# Designing a nanobody against a Bacteroidota acylphosphatase

The target is an acylphosphatase from Bacteroidota, possibly a single domain of it: MKTIRIRVTGKVQGVFYRKTAKDRAIELGVTGWVRNEDDGSVTIEATGDPEQLINLVAWCADGPPRAIVEDVKVENIPFQDFPHFMSER

The starting nanobody, numbered sequentially like the target, is: QVQLQESGGGLVQAGGSLRLSCTASGRNFRLIISGWFRQAPGKDREFVAAIDWDSGSTDNAGSVKGRFTISRDNAKNTVYLQMNSLKPEDTAVYYCAAVMYDDDDSTETRLYWGQGTQVTVSS

All structures and binding effects here are inferred by computation, not observed in experiments.

## CDR2 and CDR1, facing Lys2 and the helix

What happens when the nanobody's aspartate 54, in CDR2, is changed to glutamate? Predicted binding is essentially unchanged, so the starting design remains the template, the best design so far. Either acid forms a salt bridge with target Lys2, suggesting that the extra length is tolerated. Framework Phe37 loses contact with target Asn55.

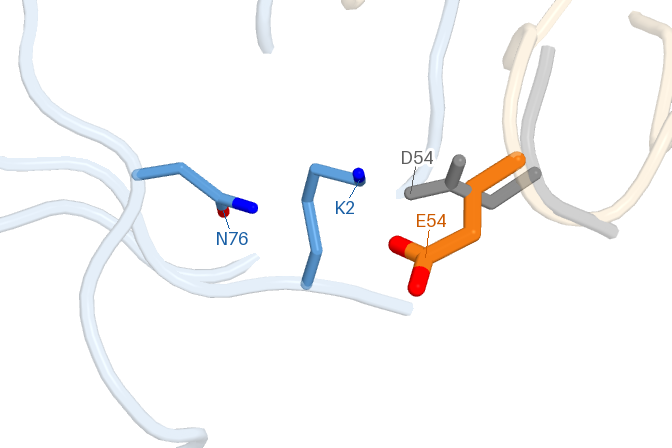
Aspartate 54 to glutamate near target Lys2 and Asn76, with the old side chain gray, the new one orange and target residues blue. These views use one predicted model apiece and draw its polar contacts as dashes; a bond that most other predictions lack is treated as absent in the text.

How does glycine 35 to asparagine, in CDR1, affect the complex? Predicted binding is weaker, and the mutation is dropped. Gly35 only grazes Ile54 on the target's helix. The mutant has no reliable modelled pose, so crowding by the polar amide is only a possible explanation.

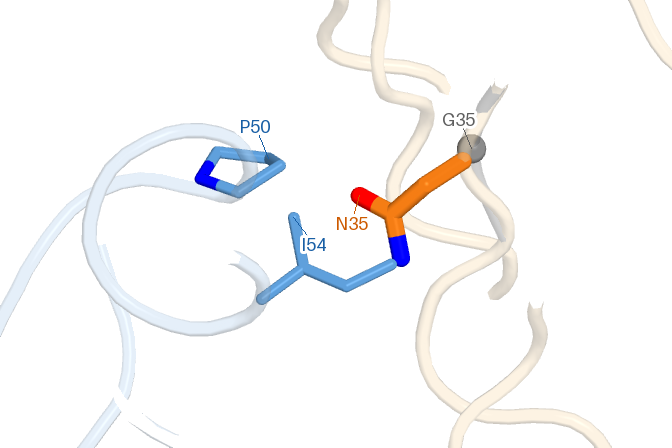
Glycine 35 to asparagine, laid onto the template's pose, with target Pro50 and Ile54.

## The CDR3 loop

What does threonine 107 to asparagine do? Predicted binding is improved, and this mutant becomes the template. Neither residue makes lasting contact with the target, so the contacts do not explain the gain.

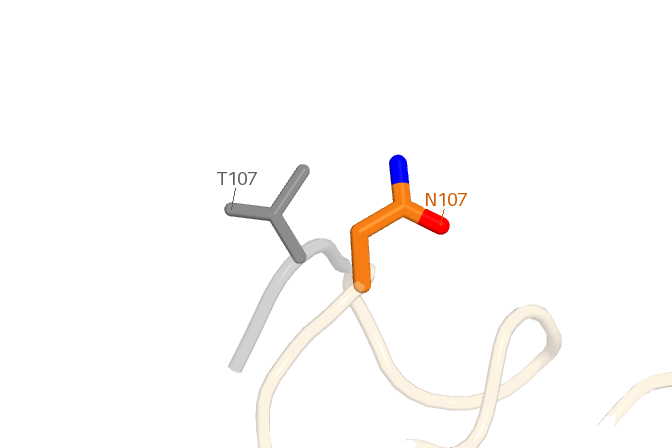
Threonine 107 to asparagine, with no target residue close enough to be drawn.

How does valine 99 to leucine compare? It is predicted to bind more tightly, and Leu99 joins Asn107 in the template. Valine rests against Val74 on a target strand, while leucine also reaches Val57 on the helix. The longer side chain probably fills the hydrophobic space between them better. Binder Arg110 also gains contact with target Lys73.

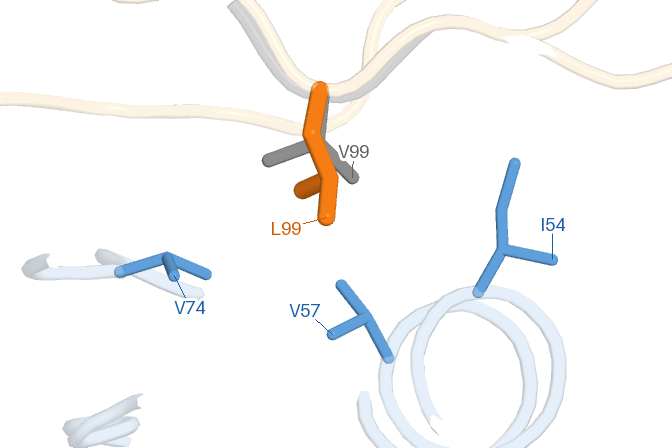
Valine 99 to leucine, with target Ile54, Val57 and Val74.

## CDR1 along the helix and strands

What follows from isoleucine 33 to tyrosine? Predicted binding is much weaker, so isoleucine stays. Ile33 sits against the target's nonpolar Pro50, Leu53 and Ile54. Tyrosine keeps Pro50 and Leu53 but trades Ile54 for the charged Lys2 and Asp49, suggesting that its ring fits this patch poorly.

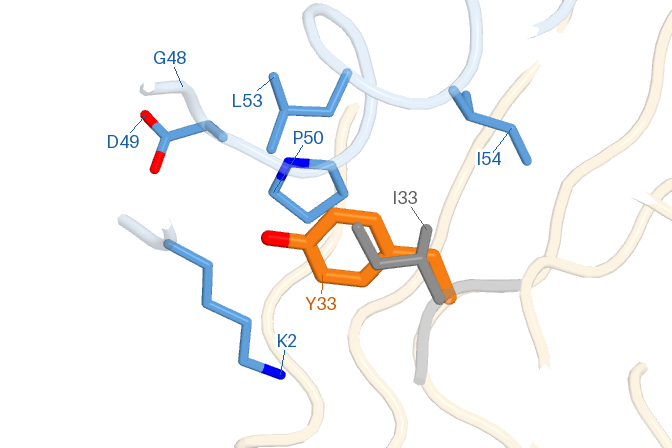
Isoleucine 33 to tyrosine, with target Lys2, Asp49, Pro50, Leu53 and Ile54.

How does the design fare with glycine 35 to tyrosine? It ranks far lower and is discarded. The light contact with target Ile54 gives way to a complex that cannot be modelled with confidence. With asparagine also unfavorable, space here seems limited.

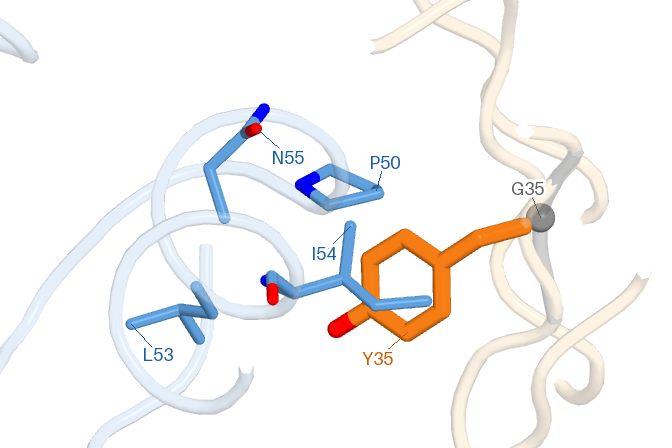
Glycine 35 to tyrosine, laid onto the template's pose, with target Pro50, Leu53, Ile54 and Asn55.

What about isoleucine 32 to leucine together with serine 34 to arginine? Predicted binding is reduced, and neither is kept. Position 32 shifts from target Lys2 to Asn76, while Arg34, like serine, merely brushes Ile54. Binder Thr109 gains a hydrogen bond to the backbone of target Val74 but loses its packing there. The loss cannot be assigned to either mutation alone.

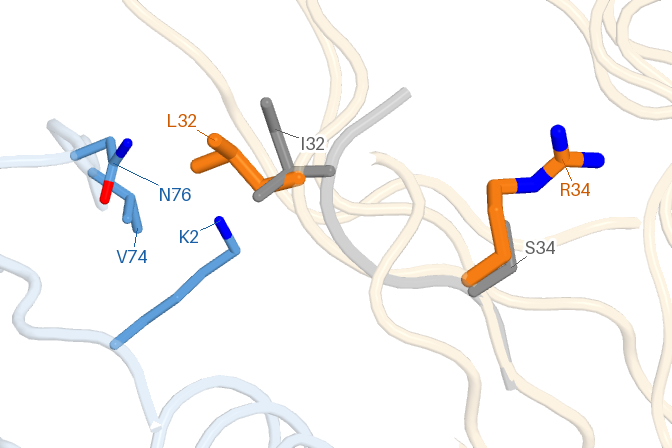
Isoleucine 32 to leucine and serine 34 to arginine, with target Lys2, Val74 and Asn76.

What is the effect of isoleucine 32 to lysine? This mutant is predicted to bind far more weakly and is set aside. Isoleucine lies against target Lys2, whereas lysine brings a second positive charge close to it, making repulsion a likely cause. Binder Ile33 also loses target Leu53, and new contacts with target Pro50, Ala58 and Glu75 do not compensate.

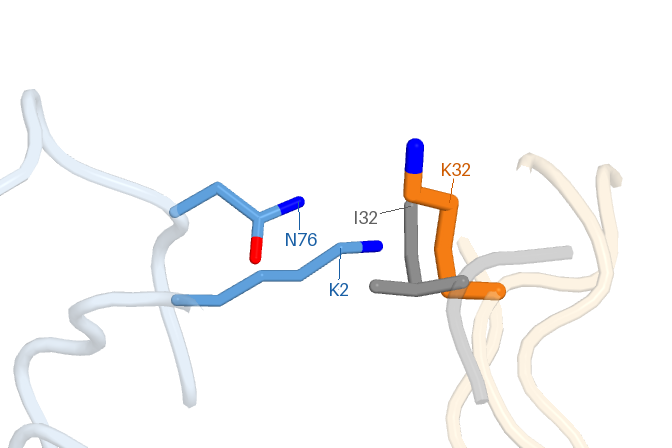
Isoleucine 32 to lysine, with target Lys2 and Asn76.

## Around Lys2, Pro50 and Ile54

How does aspartate 52 to glutamate, in CDR2, turn out? Predicted binding is sharply reduced, so Asp52 remains. Aspartate forms a salt bridge with target Lys2, but glutamate only skims Lys2 and Pro50. The charge is the same, so this position, unlike 54, appears to need the shorter acid's geometry.

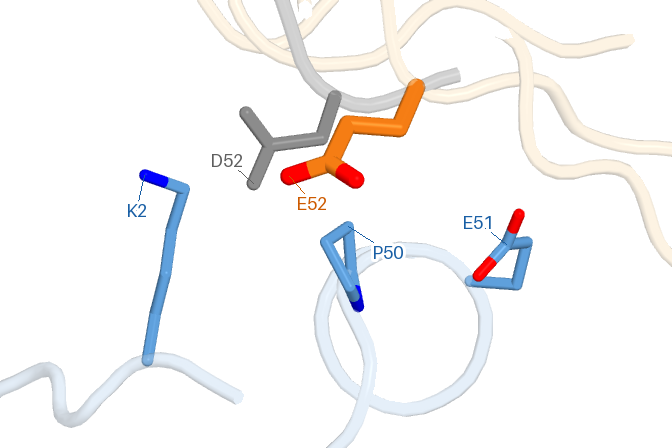
Aspartate 52 to glutamate, with target Lys2, Pro50 and Glu51.

Where does glycine 35 to serine rank? It comes out about level with the template, which keeps glycine. Serine makes fuller contact with target Ile54, but framework Phe37 and Trp113 lose target Asn55 and Ala58, respectively. A small side chain apparently fits where asparagine and tyrosine do not.

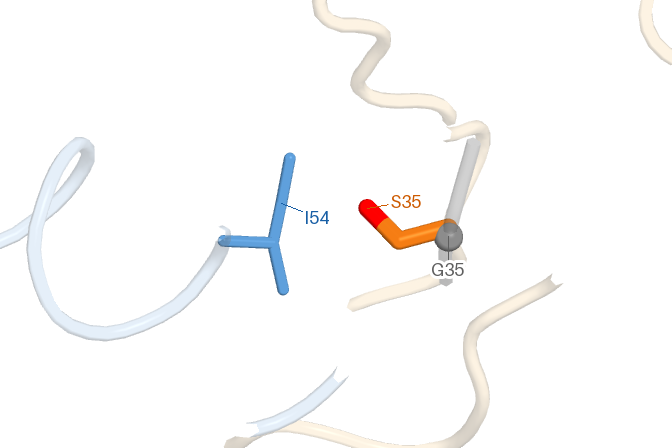
Glycine 35 to serine, with target Ile54.

What comes of isoleucine 51 to alanine, in CDR2? Predicted binding hardly moves, and the mutation is not adopted. Isoleucine has only a glancing contact with target Pro50 and alanine has no consistent one, so this side chain probably adds little to the interface.

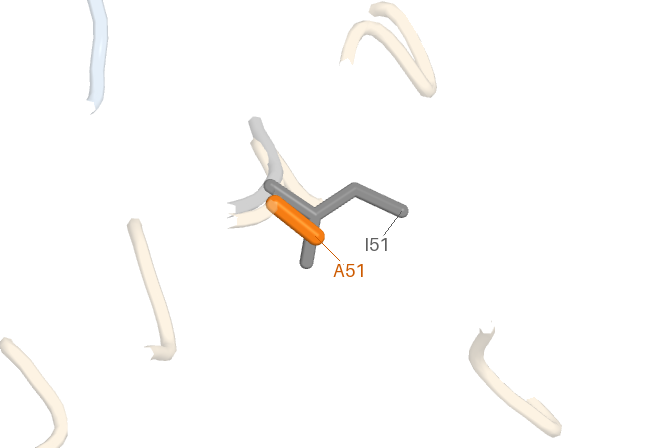
Isoleucine 51 to alanine, with no target residue close enough to be drawn.

## The target's strands and their surroundings

What results from isoleucine 32 to phenylalanine combined with threonine 109 to isoleucine, in CDR3? Predicted binding is much stronger, and both enter the template. Phe32 keeps the contact with target Lys2 and adds Ile4 and Asn76. Ile109 retains the backbone-to-backbone hydrogen bond and packing with target Val74, and extends to Glu75 and Asn76.

Both larger nonpolar side chains plausibly cover more of the strands, although neither is tested alone. Binder Leu99 also gains contact with target Ile54, as does binder Asp59 with target Asp49.

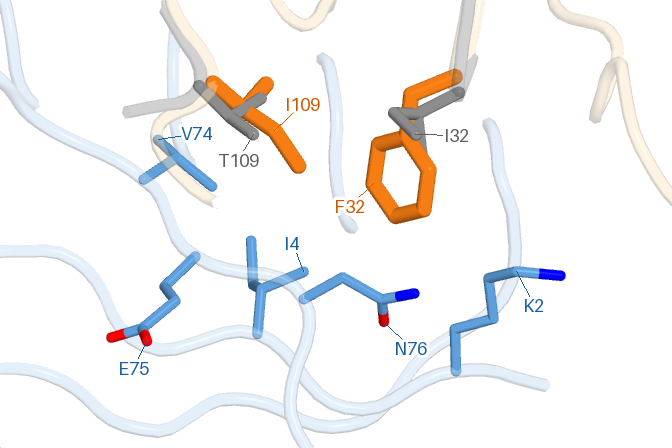
Isoleucine 32 to phenylalanine and threonine 109 to isoleucine, with target Lys2, Ile4, Val74, Glu75 and Asn76.

What does arginine 110 to proline do to the complex? The mutant ranks far lower, and arginine is retained. Arg110 forms a salt bridge with target Asp71, despite the like charge of target Lys73 nearby. No dependable pose emerges with proline, which removes the charge and may distort the backbone beside Ile109's hydrogen bond.

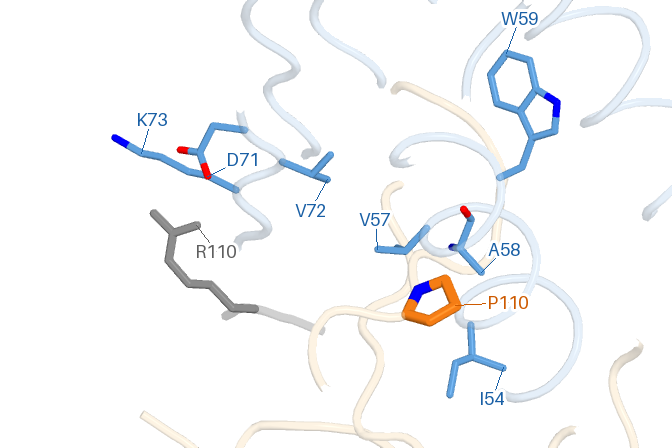
Arginine 110 to proline, laid onto the template's pose, with target residues including Asp71, Val72 and Lys73.

How does aspartate 54 to glutamate fare alongside serine 106 to glycine, in CDR3? Predicted binding is about the same, and the template stands. Glu54 preserves the salt bridge to target Lys2, and position 106 has no persistent target contact in either form. Binder Arg110 is no longer close to target Lys73, without evident benefit.

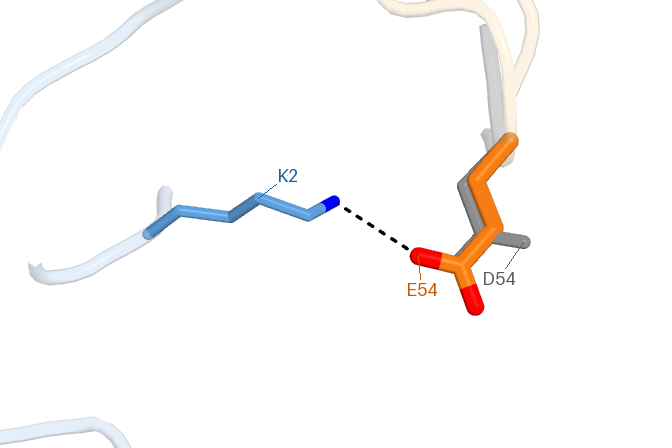
Aspartate 54 to glutamate, from the mutant also carrying serine 106 to glycine, with target Lys2.

And aspartate 54 to glutamate by itself on this template? Predicted binding is again unchanged, so Asp54 stays. The salt bridge with target Lys2 persists, supporting the view that either acid serves here.

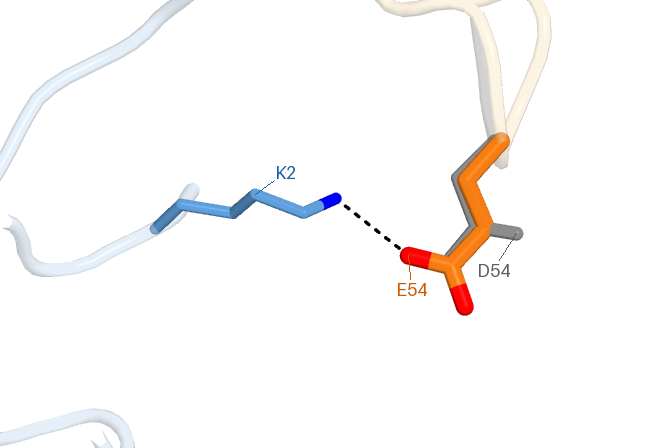
Aspartate 54 to glutamate, with target Lys2.

What happens with isoleucine 33 to arginine plus isoleucine 109 to leucine? Predicted binding is far weaker, and neither is carried forward. In the template, Ile33 covers target Pro50, Leu53 and Ile54, and Ile109 lies along target Val74 to Asn76. The mutant's pose is too uncertain to interpret. A charge on the nonpolar helix patch is a plausible cause, but leucine's share is unknown.

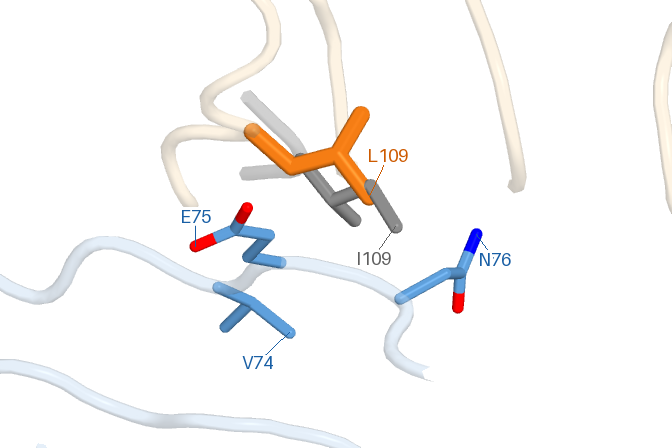
Isoleucine 109 to leucine, from the mutant also carrying isoleucine 33 to arginine, with target Val74, Glu75 and Asn76.

## What the target wants from a binder

The best design carries Phe32, Leu99, Asn107 and Ile109. It has a confidently modelled interface and is predicted to bind far more tightly than the starting nanobody: QVQLQESGGGLVQAGGSLRLSCTASGRNFRLFISGWFRQAPGKDREFVAAIDWDSGSTDNAGSVKGRFTISRDNAKNTVYLQMNSLKPEDTAVYYCAALMYDDDDSNEIRLYWGQGTQVTVSS

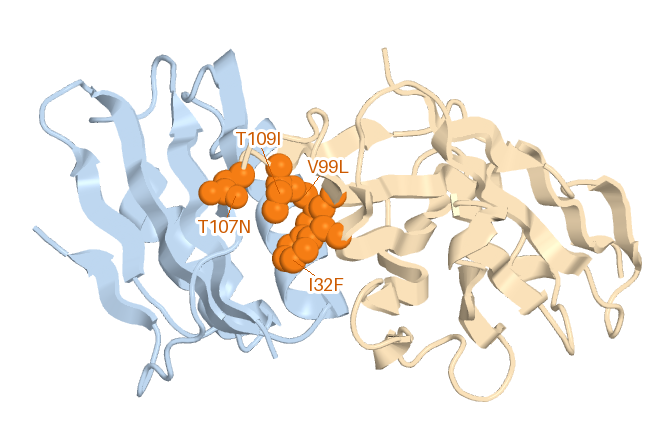
The whole final complex, with the target pale blue, the binder pale orange and side chains that differ from the start as orange spheres.

On the target's helix, the predictions favor nonpolar cover: binder Ile33 over Pro50, Leu53 and Ile54, and Leu99 against Ile54 and Val57. The binder's Phe37, Phe47, Ala50, Leu111 and Trp113 also line the helix, though none is varied here. On the strands, the predictions favor Phe32 and Ile109 as a pair, with the backbone hydrogen bond from position 109 to target Val74 intact.

The favored designs also pair charges. Target Lys2 takes aspartate at binder position 52 and either acid at 54, while target Asp71 takes Arg110. Asn107 is favored for reasons the contacts do not reveal.

The predictions argue against lysine at binder position 32, tyrosine at 33, glutamate at 52 and proline at 110. Position 35 is best kept as small as glycine or serine. Leu32 with Arg34, and Arg33 with Leu109, are disfavored as combinations.